The surface this nanobody covered on the ribonuclease VapC from Micrococcales was a patch of hydrophobic strand and loop residues, bordered by helices and several acidic side chains. Every structure here is a model, and every effect on binding is a computed judgement of the modelled interface, with nothing measured.

Target sequence: MDYPVILLDTNVLIAPPAVWPAGAVLGSSIISLAELQHGIRSSASEEIRRNRVHRLAVWRELMDWILFDEHAAESYGELAARVKRLRPQHARSKDIMIAAQAHSLGIPLMTRNARDFEWVEDVVEILEAGD

Starting nanobody (VHH): QVQLQESGGGLVQAGGSLRLSCAASGRISINMAIGWFRQAPGKEREFVATITLADGNTYYTDSVKGRFTISRDNAKNTVYLQMNSLKPDDTAVYYCAAGAGFKRGLSLASRYNYWGQGTQVTVSS

Backbone model:
């Protein structure tokens, strides 16, 4: 199903592509916000921390952070069961939660590593971010 | 997975009021927006108003600001459009629509993937 709205994986927020799909409205997950906040507090130096704080402030001006609601939780159960059956490499709970949000809303998920989501590509449209 | 049913349309004199209802059922995500579009004969479908469910914020096209109010009930499955000070130019089929509730671009019909069948509003002069 084709929507004008695209959900961004955390790695796209960290390393955004130079070119975005034309006409797309970009959104983000509250799970990605949590990951970015953790990254700020785990920074190896004050310089890295300041850069991450600045970048997040820019993203907060641009993005909505969708919530993990009951329907996302239902999707999570379905997708987590697929992970158990398909045994994909490095399927993390946070990746499953973000994919569940995209699944529950019927919107595509953009990521820098489509292999991280091979286990759901039949039920979630996966877009790979360019360079 | 979302079904939308409009009601409350009808014939009204200019200056009058109508209240449209949109009953939503199925998988209603808190991350959705539910809103109203209208289409007059021979025109493109036009954004009217929308409400984002996560925070209850409302958004209106300029021509209806101050006259129309979008709201939802506390049960969260019905969205209303209170239309006051109606003008003949408001005559249209009004459609309820639901889609992802990202605030940017909420006026774009392409953002809404669930639609009702529409209810006719006719404002006589």
């Amino acid at each position: 199903m084709d929507y004008p709205v695209i959900l961004l994986d955390t790695n796209v927020l960290i390393a955004p592509p130079a070119v975005w799909p034309a006409g797309a409205v970009l959104g983000s997950s509250i799970i990605s916000l949590a990951e970015l906040q953790h990254g700020i507090r785990s920074s190896a130096s004050e310089e890295i921390r300041r850069n991450r704080v600045h970048r997040l402030a820019v993203w907060r001006e641009l993005m909505d952070w969708i919530l993990f609601d009951e329907h996302a939780a239902e999707s999570y159960g379905e997708l987590a069961a697929r992970v158990k059956r398909l045994r994909p490499q490095h399927a993390r709970s946070k990746d499953i939660m973000i994919a569940a949000q995209a699944h529950s809303l019927g919107i595509p998920l953009m990521t820098r590593n489509a292999r991280d989501f091979e286990w759901v590509e039949d039920v979630v449209e996966i877009l790979e971010a360019g360079d | 997975q979302v079904q939308l049913q409009e009601s409350g349309g009808g014939l009204v004199q200019a200056g009058g009021s109508l209240r449209l209802s949109c009953a939503a059922s199925g998988r209603i995500s808190i991350n959705m927006a539910i809103g109203w579009f209208r289409q007059a004969p021979g025109k493109e479908r036009e954004f009217v108003a929308t409400i984002t469910l996560a925070d209850g914020n409302t958004y209106y096209t300029d021509s209806v600001k101050g006259r129309f109010t979008i709201s939802r009930d506390n049960a969260k499955n019905t969205v209303y459009l209170q239309m006051n000070s109606l003008k003949p130019d408001d005559t249209a089929v009004y459609y309820c629509a639901a889609g992802a509730g990202f605030k940017r671009g909420l006026s774009l019909a392409s953002r809404y993937n669930y639609w009702g069948q529409g209810t006719q509003v006719t404002v006589s002069s």

Numbering runs sequentially along each chain, not by an antibody scheme. At the start, the binder's CDR1 lay along target residues I66 to E74 and also touched target L105. Its CDR3 reached the strand residues V5 and V25 to G27 and the loop around D64. Each step mutated the parent, meaning the best design up to that point.

The first step was N31D in CDR1, and predicted recognition of the target was far poorer than in the parent. N31 had packed against target I66, L67 and L105 and hydrogen-bonded to the L67 backbone. The variant had no reliable docked position, so the explanation is an inference: aspartate keeps the shape of asparagine, but loses the side-chain hydrogen-bond donor and puts a charge among hydrophobic residues.

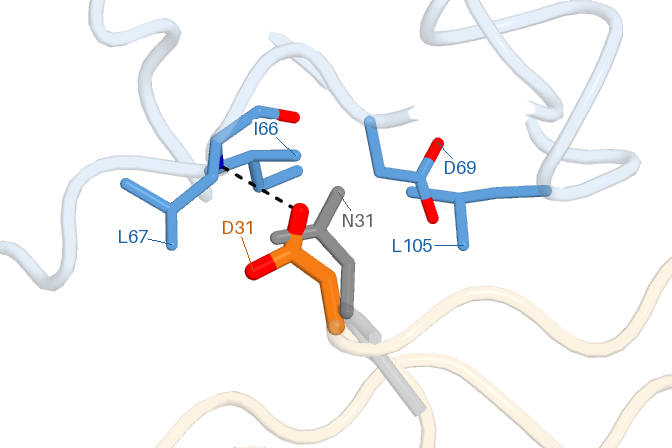
N31D beside target I66, L67, D69 and L105, with the old side chain gray, the new one orange and target residues blue. These views use one predicted model apiece and draw its polar contacts as dashes; the text counts only contacts that most of the models share.

Step two combined S29A and I30V in CDR1 with F102L and N113H in CDR3. The computed effect on binding was a large reduction. S29 had hydrogen-bonded to target D69, I30 had rested on L67 and D69, F102 had covered V5, L26, G27, I66 and I107, and N113 had only grazed L105. Alanine cannot replace the serine hydroxyl, but with four changes and no trustworthy placement, no single mutation could be blamed.

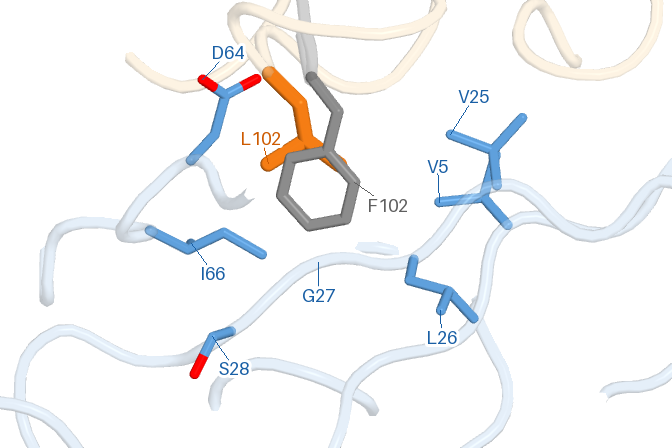
F102L with target V5, V25, L26, G27, D64 and I66.

Next came I30Y, N31V, K103Y and R111V, a variant predicted to underperform the parent by a wide margin. Besides altering two CDR1 contacts, it replaced K103, which lay against target D64 and bonded to it through its own backbone, and R111, which lay over P4, V5 and V25. The binding mode became uncertain. Losing the N31 amide was one possible cause among several.

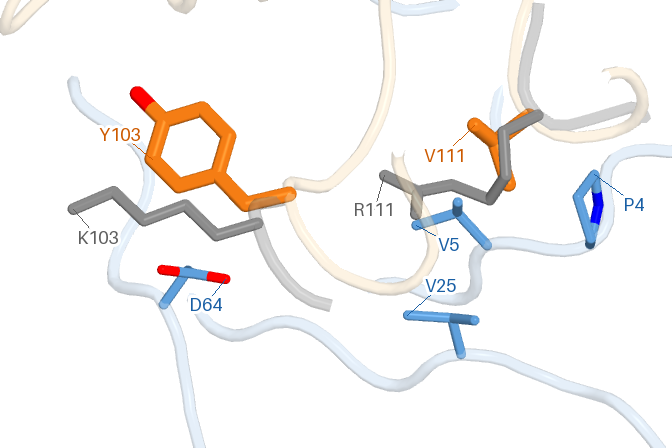
K103Y and R111V, laid onto the parent's pose, with target P4, V5, V25 and D64.

Between the parent and the S29E variant of step four, the better predicted binder was the parent, by far. The small serine hydroxyl had been hydrogen-bonded to target D69. Glutamate is longer and would bring a negative charge up to that aspartate, which may be why no convincing complex emerged.

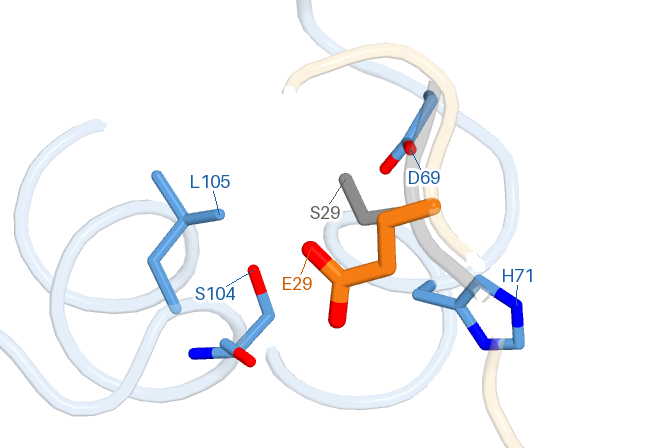
S29E with target D69, H71, S104 and L105.

Step five made I30E, I34M, A100L and N113I, and the expected affinity was lower than the parent's. I30 had packed on target L67 and D69, with a backbone hydrogen bond to D69. A100 had touched V5, while N113 was marginal and I34 had no stable contact. An acid in place of isoleucine next to D69 looked unfavorable, but the variant could not be placed with confidence and the four effects could not be separated.

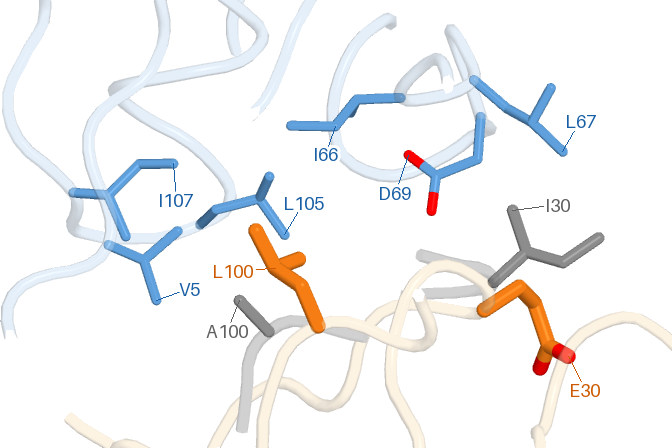
A100L and I30E with target V5, I66, L67, D69, L105 and I107.

With N31L in step six, modelled recognition was much poorer than in the parent, and the docking was again unreliable. Leucine might seem a natural partner for target I66, L67 and L105, but its side chain cannot hydrogen-bond to the L67 backbone. Since aspartate had also fared badly, the donor on the asparagine amide was probably what this position needed.

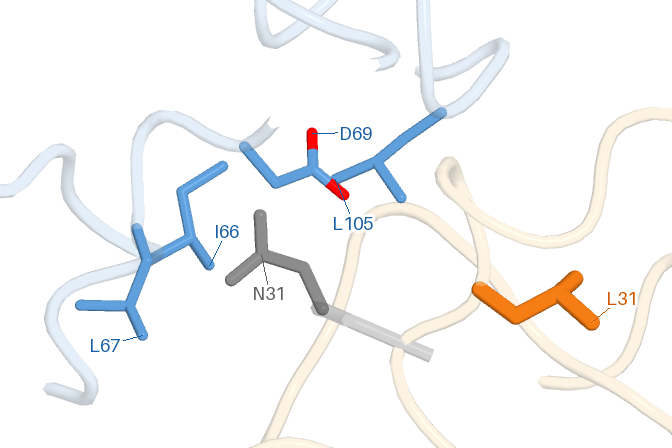
N31L, laid onto the parent's pose, with target I66, L67, D69 and L105.

Step seven was S29L, whose predicted effect was a steep drop in binding, with no dependable pose. Leucine carries no charge, so repulsion from target D69 could not account for both this and S29E. Both replacements were larger than serine and lacked its hydroxyl, suggesting that the site wanted a small hydrogen-bond donor.

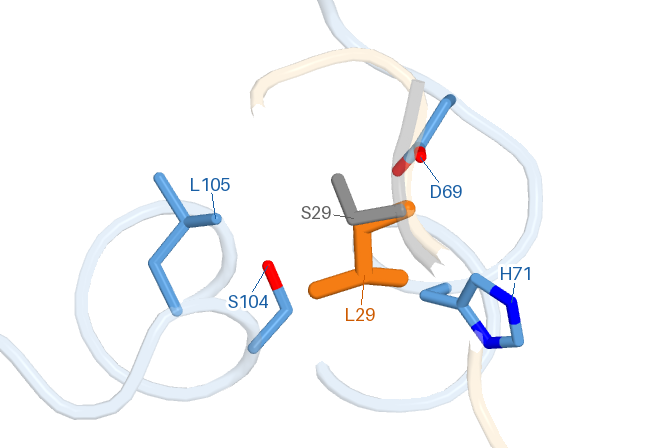
S29L, laid onto the parent's pose, with target D69, H71, S104 and L105.

Carrying R27L, N31M, S110V and R111L, the binder of step eight was computed to fall far short of the parent. R27 had formed a salt bridge with target E74, and had both packed on H71 and bonded to its backbone. S110 had only brushed P4, next to where R111 lay. The variant had no well-defined position. It gave up both the R27 charge and the N31 amide, so those were plausible causes, although neither was isolated.

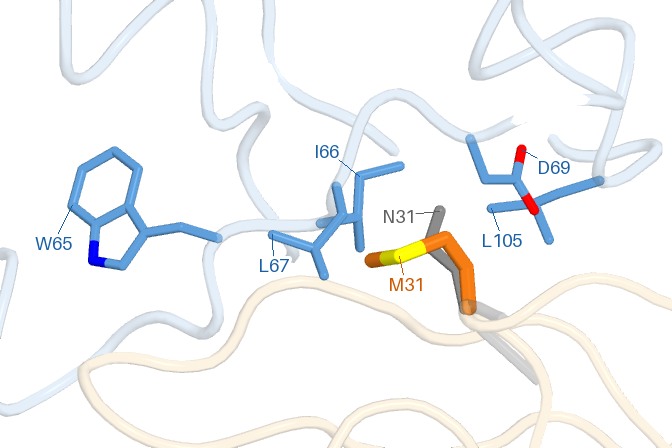
N31M, laid onto the parent's pose, with target W65, I66, L67, D69 and L105.

Step nine made R111V alone, and of the two designs the variant was the far better predicted binder. Arginine had lain across target P4, V5 and V25. Valine kept V5 and V25 and let go of P4, while binder A100 eased off V5. The contacts alone did not explain such a gain, but a compact hydrophobic side chain probably suited the two target valines better than a long, charged one. The same mutation had been present in step three, where its companions evidently masked it. R111V was carried forward.

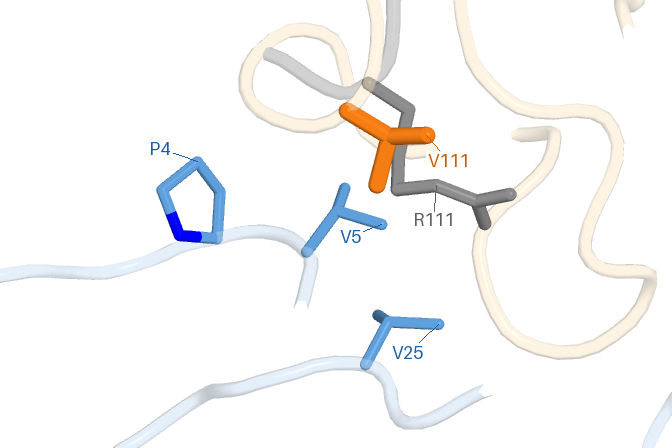
R111V with target P4, V5 and V25.

In step ten, N113Q gave a higher expected affinity than the new parent. Asparagine had scarcely reached target L105 and G106, whereas glutamine hydrogen-bonded to the backbone of both. One extra methylene apparently brought the same amide within range. The parent now carried R111V and N113Q.

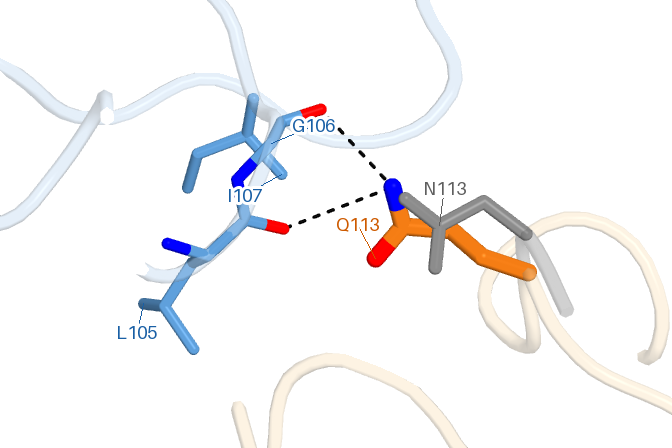
N113Q with target L105, G106 and I107.

Step eleven changed the binder's CDR3 with G105V, and predicted recognition became far poorer than in the parent. Valine turned a glancing contact with target V25 into real packing. Elsewhere, however, binder N31 and M32 came off target L105, and F102 came off I107. Glycine allows backbone shapes that valine resists, so the mutation may have bent the loop and shifted the binder.

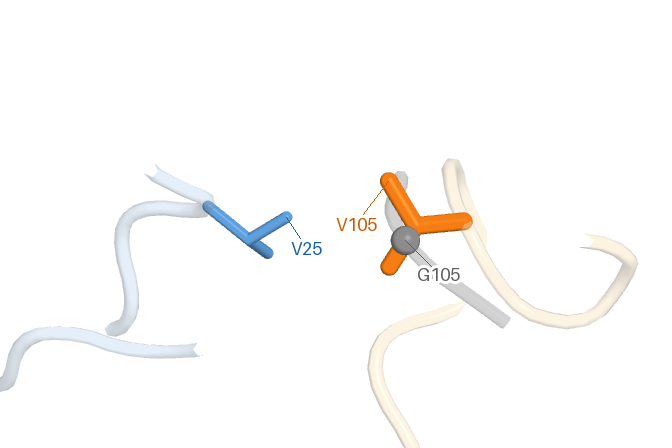
Binder G105V with target V25.

The computed effect of S110Y, step twelve, was a large reduction in binding. Serine had been just in reach of target P4, and tyrosine found no lasting contact at all. Meanwhile binder R104 lost its hydrogen bond to the target L62 backbone, and Q113 lost its bond to G106. The bulky ring seemed to disturb CDR3 while offering nothing in return.

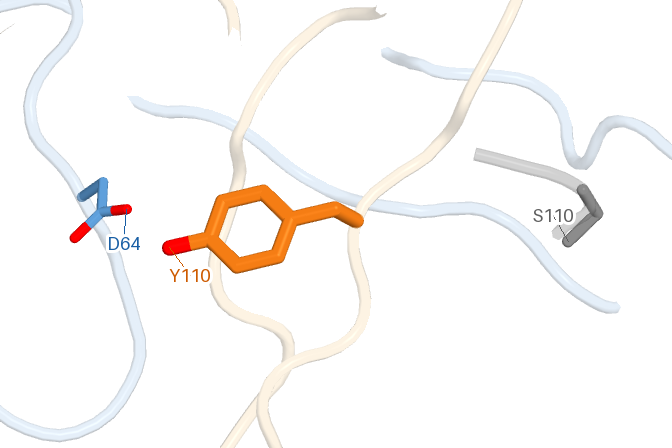
S110Y with target D64, the parent laid onto the variant's pose.

Step thirteen made F102L on its own, and this binder roughly matched the parent in predicted binding. Phenylalanine had covered target V5, V25, L26, G27, I66 and I107. Leucine kept V25, G27 and I66 and added D64, while binder A100 regained V5 and M32 left target L105. An aromatic ring thus appeared dispensable here. The parent was kept.

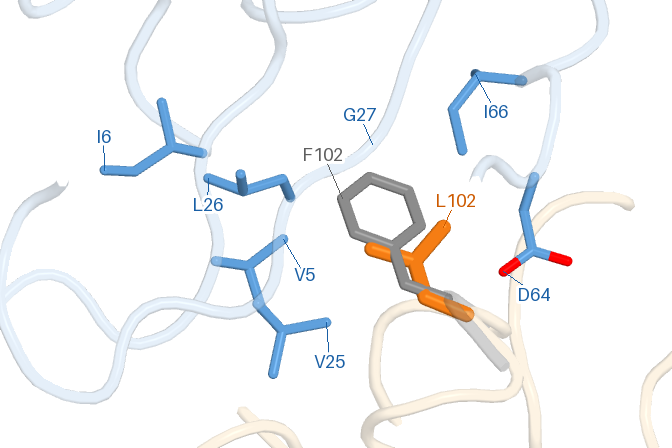
F102L with target V5, V25, L26, G27, D64 and I66.

Between the parent and F102V in step fourteen, the parent was the better modelled binder. Valine touched only target V5 and D64, missing V25, G27 and I66, which both phenylalanine and leucine had reached. New packing of binder A100 on V5 and Q113 on P4 did not make up for that. Valine was probably too short to fill the site.

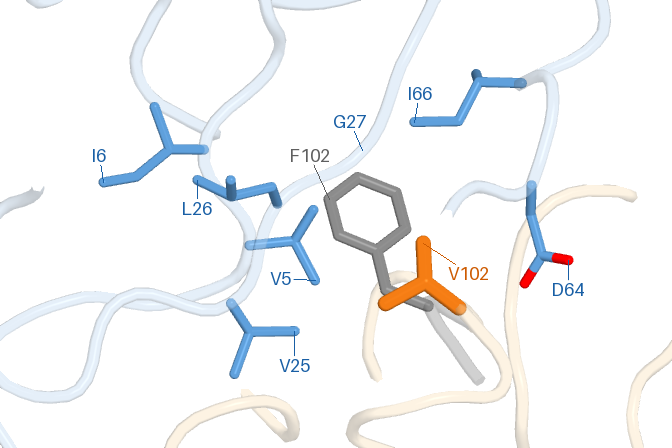
F102V with target V5, V25, L26, G27, D64 and I66.

Step fifteen was L108F in CDR3, and the expected affinity was about the same as the parent's. Leucine had only skimmed target V25, and phenylalanine packed against it. As with G105V, more contact with V25 did not by itself bring a gain, and the mutation was not kept.

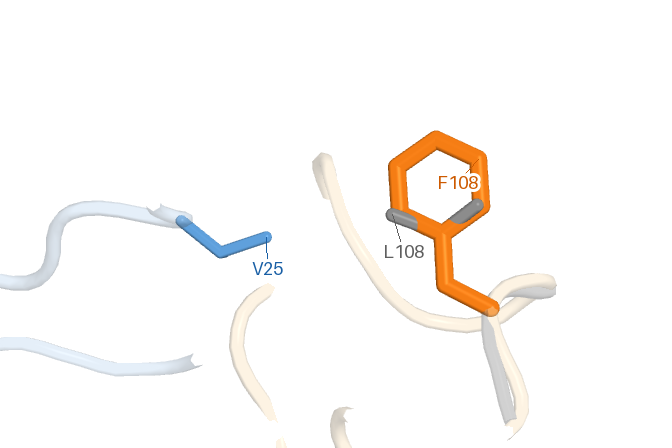
L108F with target V25.

Step sixteen combined I28V, A100V, F102L and R104W, and predicted recognition improved over the parent. V28 kept the backbone hydrogen bond to target H71, and W104 bonded to the L62 backbone as arginine had. Where A100 had hardly touched V5, V100 packed on both V5 and target L105. L102 sat on V25, G27, D64 and I66, as in step thirteen. Binder K103 gained a hydrogen bond to the E61 backbone, while N31 and M32 left target L105 and Q113 lost its bond to G106. Fuller hydrophobic packing at position 100 was a reasonable explanation, but only F102L had been tried alone, with a neutral result, so the credit belonged to the set. All four were kept.

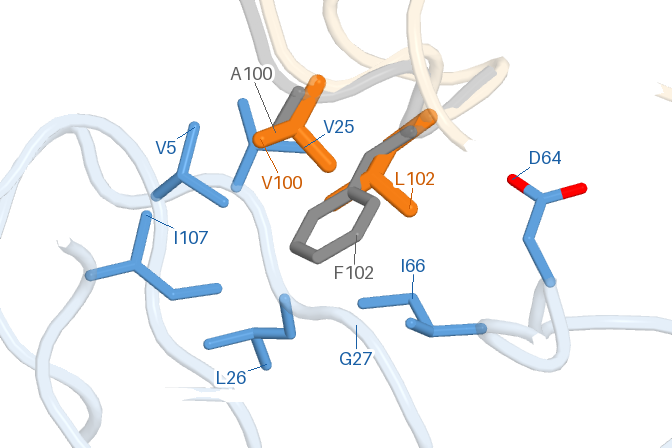
F102L and A100V with target V5, V25, L26, G27, D64, I66 and I107.

That variant was the best design overall, carrying I28V, A100V, F102L, R104W, R111V and N113Q. Its interface was modelled with confidence, and its predicted binding was far better than the start's.

Final sequence: QVQLQESGGGLVQAGGSLRLSCAASGRVSINMAIGWFRQAPGKEREFVATITLADGNTYYTDSVKGRFTISRDNAKNTVYLQMNSLKPDDTAVYYCAAGVGLKWGLSLASVYQYWGQGTQVTVSS

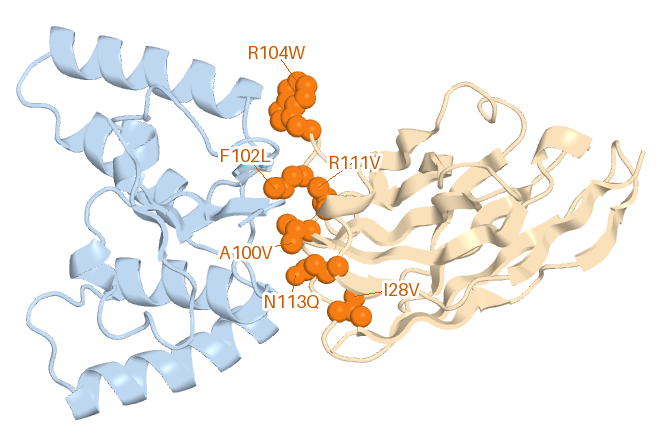
The whole final complex, with the target pale blue, the binder pale orange and side chains that differ from the start as orange spheres.

For this target, the predictions favored a precise set of polar contacts from CDR1: a small hydroxyl at binder position 29 for target D69, and asparagine at 31 for the L67 backbone. I30 on L67 and D69 and the R27 salt bridge to E74 also persisted, though neither was changed in isolation.

In CDR3 they favored hydrophobic side chains of suitable size over the target's strands: valine at 111 against V5 and V25, phenylalanine or leucine at 102 to reach V25, G27 and I66, and, less certainly, valine at 100. Around that patch, glutamine at 113 reached the target L105 backbone, and positions 103 and 104 bonded to the target's E61 to D64 stretch. The changes they disfavored were acidic or hydrophobic replacements at 29 and 31, a side chain as short as valine at 102, and added bulk at the binder's G105 and S110.